Side-chain changes in a minibinder against a bacterial YgiT-type zinc finger protein

The surface that the binder covers on its target, a bacterial YgiT-type zinc finger protein, spans several strands, their neighbouring loops and one face of a helix. It combines hydrophobic side chains and exposed backbone with a scattering of glutamates. The binder is a largely helical protein of 87 residues. All structures and binding outcomes here are computed, not measured.

Target sequence: MTCFECGGEIIRKTTSFIMYDTDHKPVLFEDVEAGECTQCGEKYLDGHTVEKIEKILEGGASGSTREIKVPVISLAA

Starting binder sequence: GRREVVAAYRRELEPLLAELRRALRRDRDKARVRRRFLRKARRAFREVFHAFLGPDSDDPGDYVVPVSLYSELYQETVRRAQRVVNQ

Here is the predicted structure of the unmutated complex.
């Protein structure tokens, strides 16, 4: 499969990324089986994984979640 | 390319947003109406990507949905739906 962004080769890889739920809160997804372009690094999901992620983002994270602390740094000063 | 996929998705999203607006005026269960809209938008997104990037088959192992674009369009869809709800 060829990367739609740059034409590079896509390989199967376990990866992580952040998406935002309907309240604009970040959700970190880990251990995701995805494709990754070897040239530009874009990550690709199959339709099944997309459906799982959408249900989580719509329904909120529940069950066996863990949380991490993220510092908030303002550059307004 | 990316621009064509975005334009195609946004075009499909317009009638869904119009339907959402009408349904919000007629249905007391606003949360159900919004969930139905998001489900339809998700289906439209998959169909657009399948038309441009996916294989001819629905092989679940095919990695066809770019994360960055999906995240961007999902957030846009949520924002536009919220704007309709707030009207």
């Amino acid at each position: 499969m060829t990367c739609f962004e740059c034409g590079g080769e896509i390989i199967r890889k376990t990866t992580s990324f952040i998406m935002y739920d309907t309240d604009h809160k970040p959700v970190l997804f880990e251990d995701v089986e995805a494709g990754e372009c070897t040239q530009c690094g874009e990550k690709y999901l199959d339709g099944h994984t997309v459906e799982k992620i959408e249900k989580i983002l719509e329904g909120g994270a529940s069950g066996s979640t863990r949380e991490i602390k993220v510092p908030v740094i303002s550059l307004a000063a | 390319g990316r621009r064509e996929v975005v334009a195609a998705y946004r075009r499909e999203l317009e009638p869904l947003l119009a339907e959402l607006r009408r349904a919000l005026r007629r249905d007391r269960d606003k949360a159900r109406v919004r969930r139905r809209f998001l489900r339809k938008a998700r289906r439209a997104f998959r169909e657009v990507f399948h038309a441009f990037l996916g294989p001819d088959s629905d092989d679940p192992g095919d990695y066809v949905v770019p994360v960055s674009l999906y995240s961007e369009l999902y957030q846009e869809t949520v924002r536009r739906a919220q704007r309709v709800v707030n009207q």

In the starting complex, binder Val65 and Val67 form backbone hydrogen bonds with target Leu45 and Lys43. Binder Tyr70 lies against target Met19, Val50 and Glu54, and binder Arg42 forms salt bridges with target Glu54 and Glu58. Every mutation is in the binder, and each variant is built on the running best, initially the starting design.

With Val64Ile, predicted binding holds steady versus the running best. The valine, in the binder's short strand, rests against target Met1, whereas isoleucine only grazes target Met1, Tyr44 and Leu45. The extra carbon appears to find no snug site, and the mutation is not kept.

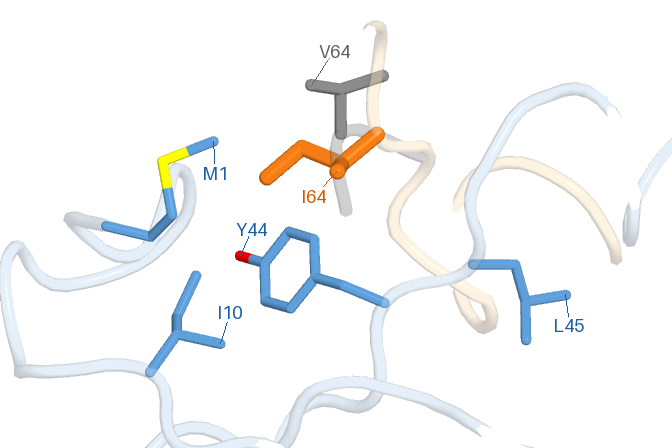
Val64Ile beside target Met1, Ile10, Tyr44 and Leu45, with the old side chain gray, the new one orange and the target's residues blue. Here and below, any dashes link polar atoms that lie close in one sampled model; the text goes by what most predictions agree on, which may be fewer bonds.

Benchmarked against the running best, the Gly61Tyr variant ranks far higher for predicted binding. The loop glycine only brushes target Asp46. Tyrosine lies against Gly47, His48 and Glu51 at the start of the target helix, and its backbone hydrogen-bonds to that of Gly47. Binder Asp59 also gains a hydrogen bond to target His48, although binder Val65 and Gln75 lose some packing. The ring probably helps by covering more surface, and replacing glycine may also steady the loop. This variant becomes the running best.

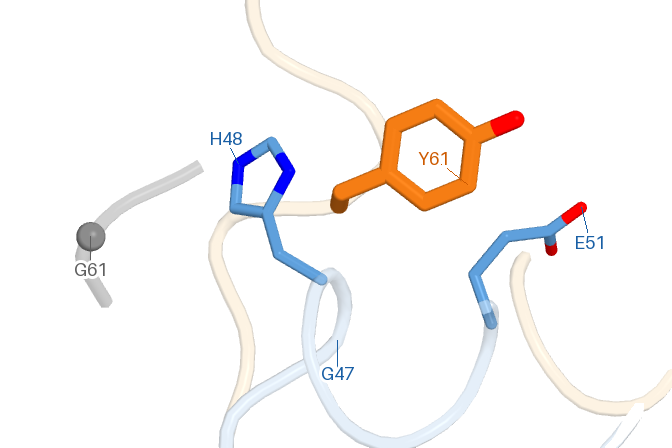
Gly61Tyr with target Gly47, His48 and Glu51, the old binder laid onto the new pose.

Once Tyr63Arg+Ser68Arg is made, the binder is expected to grip the target more loosely than the running best does. At loop position 63, arginine keeps the backbone hydrogen bond to target Gly47 but loses the tyrosine's packing there. At position 68, in the third helix, a salt bridge to target Glu42 replaces the serine's side-chain hydrogen bond. The lost packing may outweigh the new charge pair, but this variant cannot separate the mutations. Neither is kept.

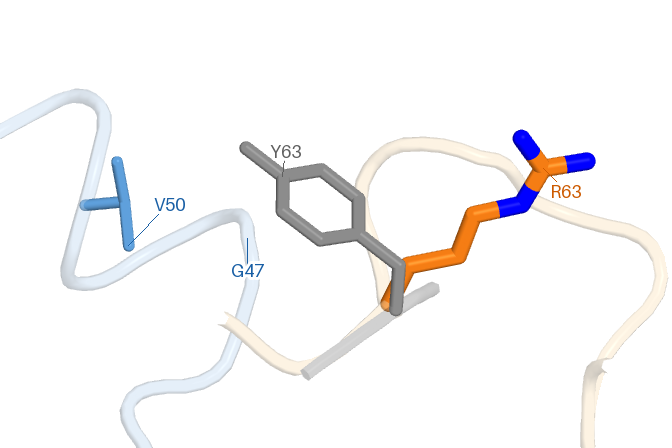
Tyr63Arg beside target Gly47 and Val50.

The binder with Phe45Arg is a stronger predicted hit than the running best. Phenylalanine, in the binder's second helix, has no steady contact with the target, while arginine forms a salt bridge with target Glu54. A long, positive side chain plausibly suits this acidic face of the target helix. Nearby, binder Leu38 and Arg42 gain packing against target Thr22 and Glu58, respectively. Arg45 is carried forward with Tyr61.

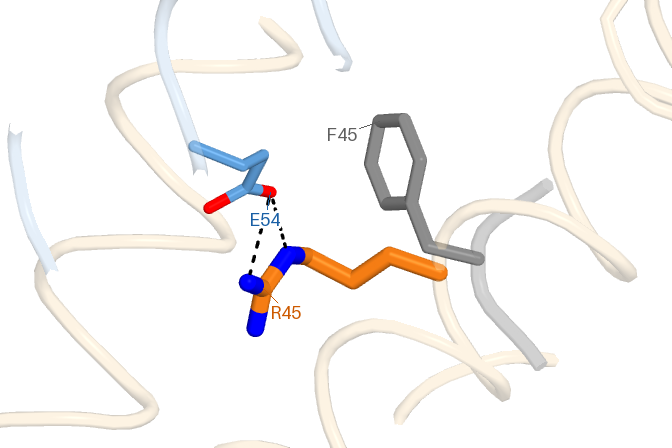
Phe45Arg beside target Glu54.

Leu69Asp leaves predicted affinity essentially unchanged. The leucine, in the third helix, makes only glancing contact with target Phe4, and aspartate makes no lasting contact at all. Binder Leu53 and Val64 lose some packing without evident cost. Position 69 seems peripheral to the interface, and the leucine stays.

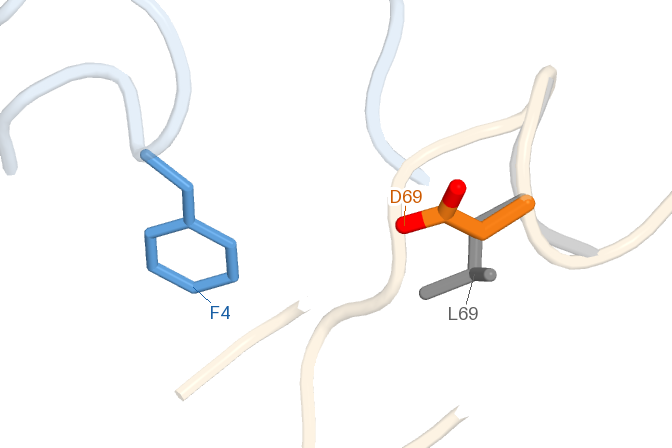
Leu69Asp beside target Phe4.

With Leu38Ser+Tyr74Leu, modelled binding stays level with the running best. In the second helix, binder Leu38 rests on target Thr22, whereas serine merely skims target Glu58. In the third, binder Tyr74 lies against target Met19, Glu54 and Leu57, which leucine hardly reaches. The thinner contacts do not explain why the outcome holds, and neither mutation is retained.

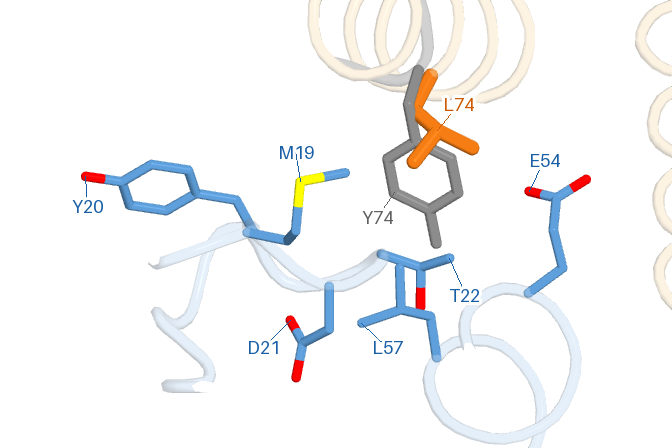
Tyr74Leu among target Met19, Thr22, Glu54 and Leu57.

Set against the running best, Tyr63Arg alone ranks far lower for predicted binding. The backbone hydrogen bond to target Gly47 survives, but the ring's packing against target Gly47 and Val50 disappears. Further away, binder Arg42 loses its salt bridge to target Glu51, and binder Leu38 leaves target Thr22. A glycine exposes a flat patch of helix, which a ring probably covers better than a flexible, charged chain can. Tyr63 stays in the binder.

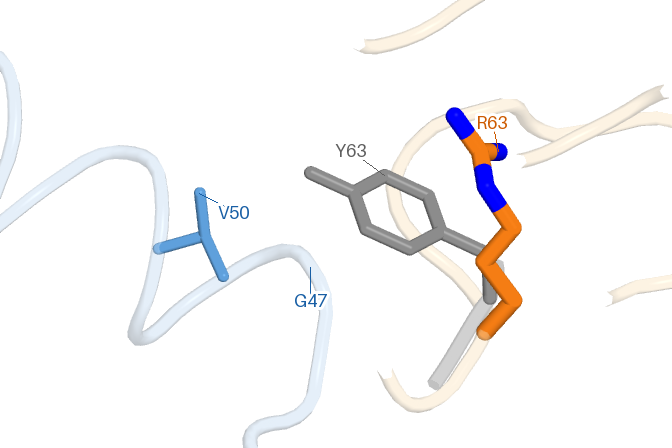
Tyr63Arg with target Gly47 and Val50.

After Leu38Thr+Arg42Gln, the binder is predicted to hold the target about as tightly as the running best does. Position 38 trades contact with target Thr22 for contact with target Glu58. A turn along the same helix, glutamine replaces the arginine's salt bridges to target Glu51 and Glu58 with hydrogen bonds to Glu51 and Glu54. These neutral contacts may compensate for the lost charge pairs. The running best is unchanged.

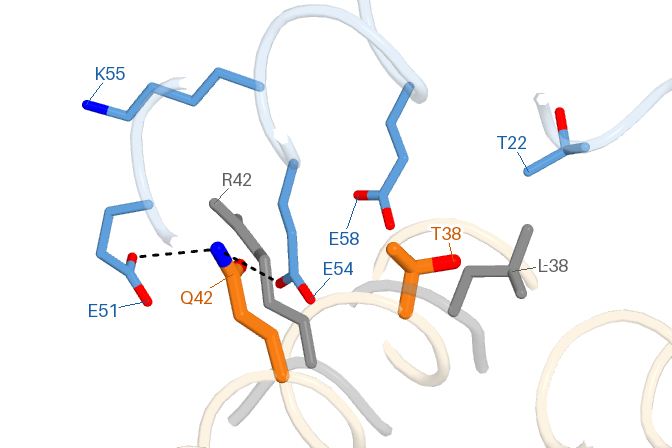
Leu38Thr+Arg42Gln with target Thr22, Glu51, Glu54, Lys55 and Glu58.

The binder with Gln82Asn is computed to be a comparable hit to the running best. Late in the third helix, glutamine brushes target His24, and the shorter asparagine brushes target Thr22 instead. Neither amide appears to contribute much, and the glutamine is retained.

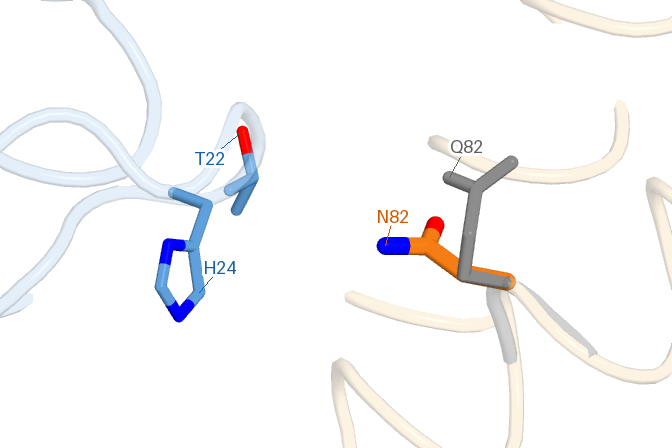
Gln82Asn beside target Thr22 and His24.

Asp59Asn has no appreciable effect on predicted affinity. This loop residue lost its hydrogen bond to target His48 when the binder acquired Arg45, and aspartate and asparagine now both just graze the histidine. The negative charge seems dispensable here, but removing it gains nothing, so the mutation is set aside.

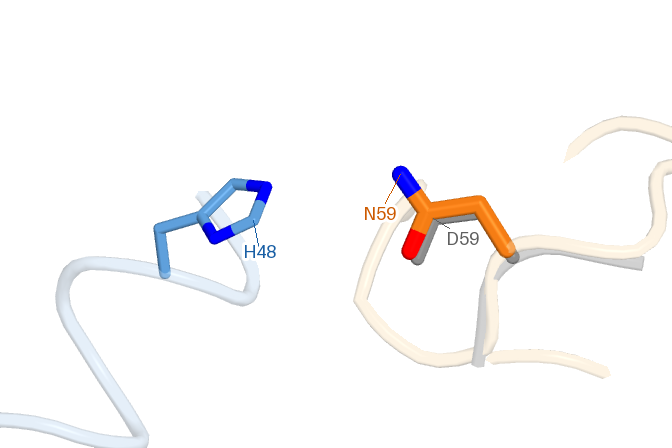
Asp59Asn beside target His48.

With Leu53Tyr, computed binding holds steady versus the running best. Leucine and tyrosine at this second-helix position both sit against target Phe4. An aromatic partner for that ring apparently offers no more than an aliphatic one, and the leucine remains.

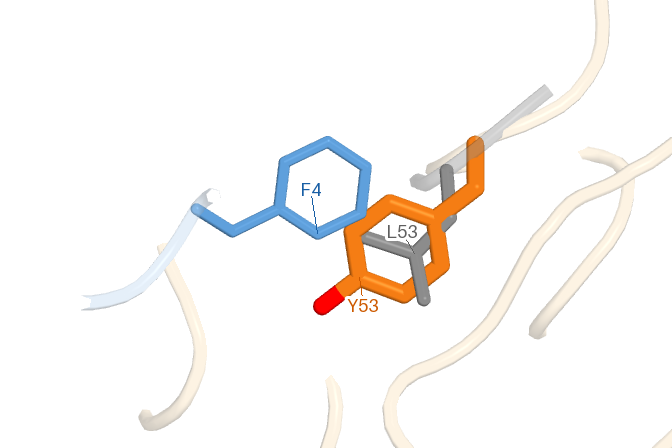
Leu53Tyr beside target Phe4.

Compared with the running best, the Arg45Trp variant ranks lower for predicted binding. Tryptophan lies against target Glu54 and hydrogen-bonds to it, but cannot reproduce the arginine's salt bridge. Binder Tyr70 also loses its hydrogen bond to that glutamate, and binder Tyr74 its packing there. Since both phenylalanine and tryptophan fare worse than arginine, charge probably matters more than bulk at this position. The arginine is kept.

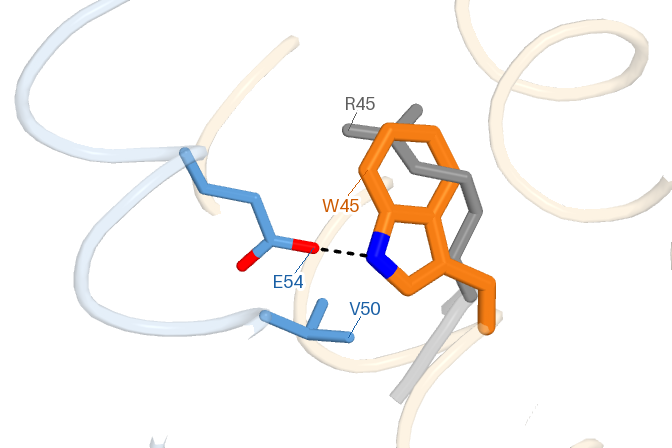
Arg45Trp beside target Val50 and Glu54.

Once Ser68Arg is made on its own, the binder is expected to grip about as tightly as the running best. The serine's hydrogen bonds to target Glu42 give way to a salt bridge and packing with the same residue, apparently an even exchange. This suggests that Tyr63Arg was the costly half of the earlier pair, although the binder has since gained Arg45. The serine stays.

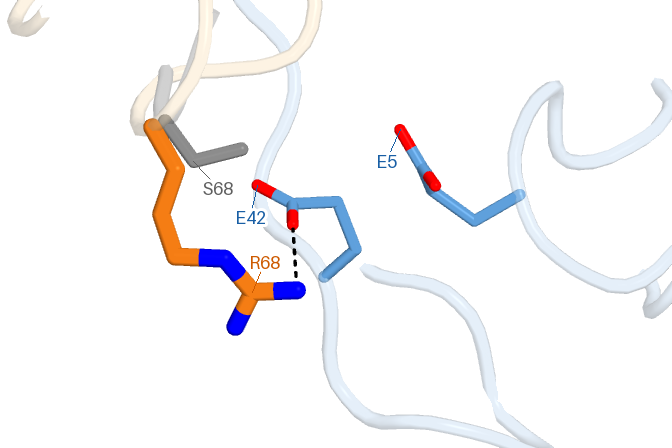
Ser68Arg beside target Glu5 and Glu42.

The binder with Asp59Leu+Val78Leu is a weaker predicted hit than the running best. Leucine at 59 gives up the faint contact with target His48, while leucine at 78, in the third helix, meets target Thr22 as valine does. Elsewhere, binder Tyr61 loses its backbone hydrogen bond to target Gly47, and binder Arg42 its salt bridge to target Glu51. These indirect losses may account for the decline, which cannot be assigned to either mutation alone. Both are dropped.

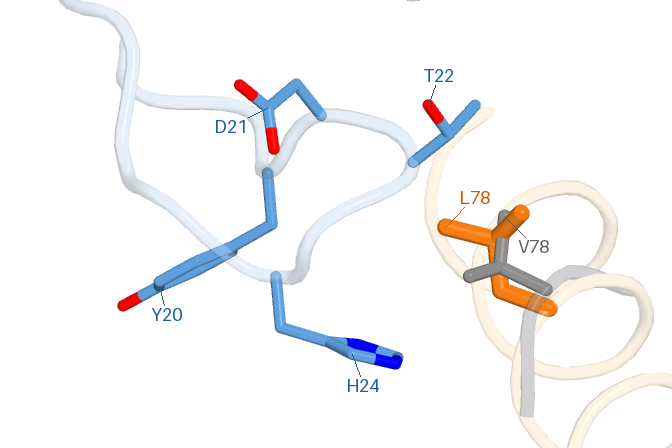
Val78Leu with target Tyr20, Asp21, Thr22 and His24.

With Tyr63Asn, predicted binding deteriorates sharply versus the running best. Asparagine hydrogen-bonds to the backbone of target Gly47 but does not cover Gly47 and Val50 as the ring does. Binder Leu38 and Arg42 lose the same contacts as with Tyr63Arg. A small neutral residue and a long charged one thus fare alike, which points to the missing ring as the likely cause. The tyrosine is retained.

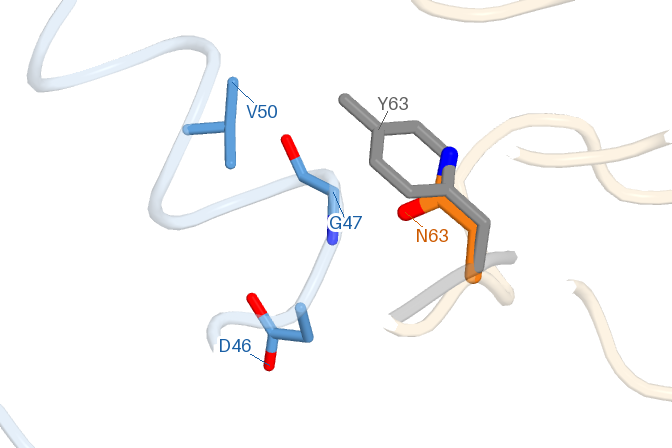
Tyr63Asn with target Asp46, Gly47 and Val50.

Benchmarked against the running best, the Leu53Trp variant ranks about equally for modelled binding. Tryptophan takes over the leucine's contact with target Phe4, and binder Val64 exchanges packing against target Tyr44 for Phe4. Leucine, tyrosine and tryptophan all serve, suggesting an open site that accepts extra bulk without rewarding it. The mutation is not carried forward.

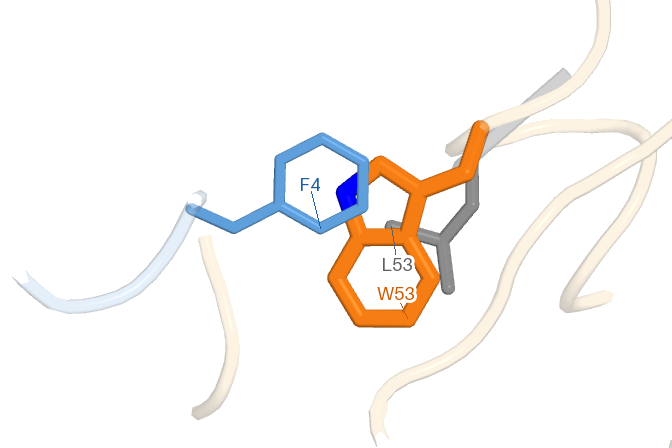
Leu53Trp beside target Phe4.

Arg42Lys keeps predicted affinity about where it is. Lysine preserves the salt bridges to target Glu51 and Glu58 and still lies against target Glu54, although it no longer nestles against Glu58. Its amine seems an adequate substitute for the guanidinium group. The running best keeps its arginine.

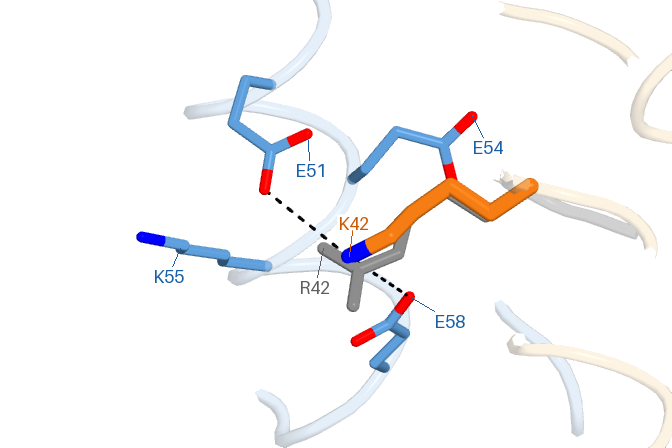
Arg42Lys with target Glu51, Glu54, Lys55 and Glu58.

Once Tyr70Leu+Tyr74Ile is made, the binder is predicted to grip the target more tightly than the running best does. In the third helix, leucine at 70 keeps contact with target Met19, Val50 and Glu54, but gives up target Ile53 and the hydrogen bond to Glu54. Isoleucine at 74 only skims target Met19, Glu54 and Leu57, against which the tyrosine rested. Meanwhile, binder Arg45 gains a salt bridge to target Glu58, and binder Arg42 settles against target Lys55 despite their like charges. Smaller side chains may let the helices seat more favorably, though neither mutation can be credited alone. Both enter the running best.

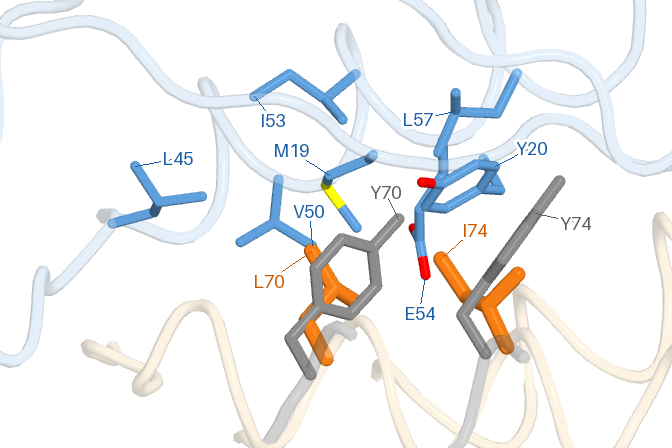
Tyr70Leu+Tyr74Ile among target Met19, Val50, Ile53, Glu54 and Leu57.

The binder with Tyr63Leu+Val65Glu is a far weaker predicted hit than the running best. Leucine at 63 loses both the packing and the backbone hydrogen bond with target Gly47 and only grazes target Leu45. Glutamate at strand position 65 keeps the valine's backbone bond to target Leu45 but brings a charge against hydrophobic target Val50. The binder shifts on the target, and its Arg42 loses the salt bridge to target Glu51. The result fits the other replacements of binder Tyr63, although the glutamate may share responsibility. Neither mutation is kept.

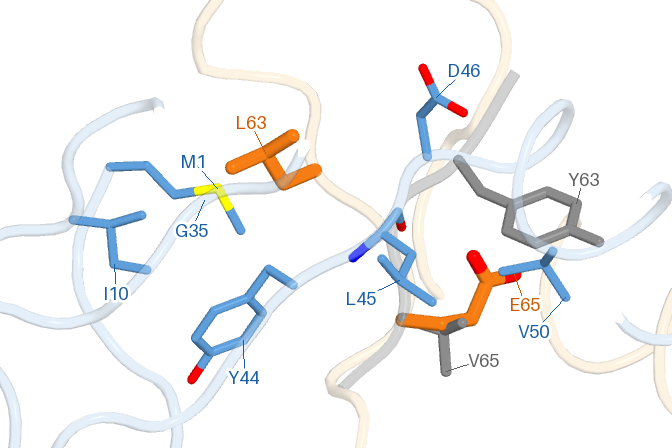
Tyr63Leu+Val65Glu with target Met1, Tyr44, Leu45, Asp46 and Val50, the old binder laid onto the new pose.

The best design overall carries Phe45Arg+Gly61Tyr+Tyr70Leu+Tyr74Ile. It ranks far above the starting design for predicted binding, and its interface is modelled with confidence.

Final binder sequence: GRREVVAAYRRELEPLLAELRRALRRDRDKARVRRRFLRKARRARREVFHAFLGPDSDDPYDYVVPVSLLSELIQETVRRAQRVVNQ

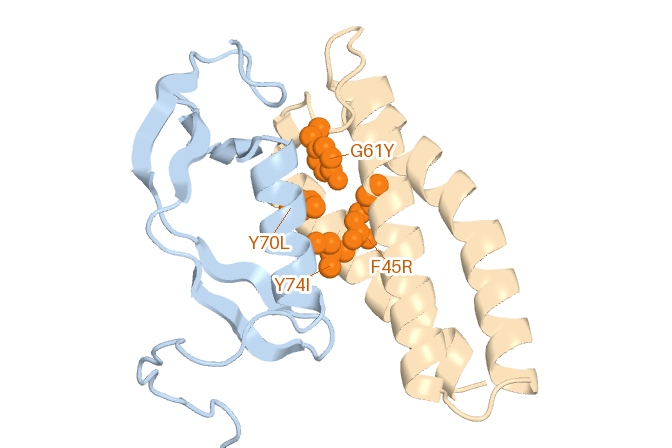
The whole final complex, with the target pale blue, the binder pale orange and the side chains that differ from the start as orange spheres.

The predictions favor, above all, a binder that covers the start of the target helix around Gly47 with aromatic rings, supplied here by tyrosines at binder positions 61 and 63 whose backbones also hydrogen-bond to it. Next to them, binder residues 64 to 68 follow the target strand from Glu42 to Leu45 through backbone pairing and compact, mostly nonpolar side chains, although binder Pro66 and Val67 are untested. Opposite target Glu51, Glu54 and Glu58, the favored arrangement is arginine at binder position 45 and a positive or hydrogen-bonding residue at 42, where lysine serves, as does glutamine alongside Leu38Thr. Near target Met19, leucine at binder position 70 together with isoleucine at 74 is preferred to a pair of tyrosines.

Binder position 53 accepts leucine or a large aromatic residue against target Phe4, and the single mutations at binder positions 59, 64, 68, 69 and 82 make little difference. The predictions argue against an aromatic residue at binder position 45, against the combination Asp59Leu+Val78Leu, and most strongly against leaving glycine at 61 or giving up the tyrosine at 63.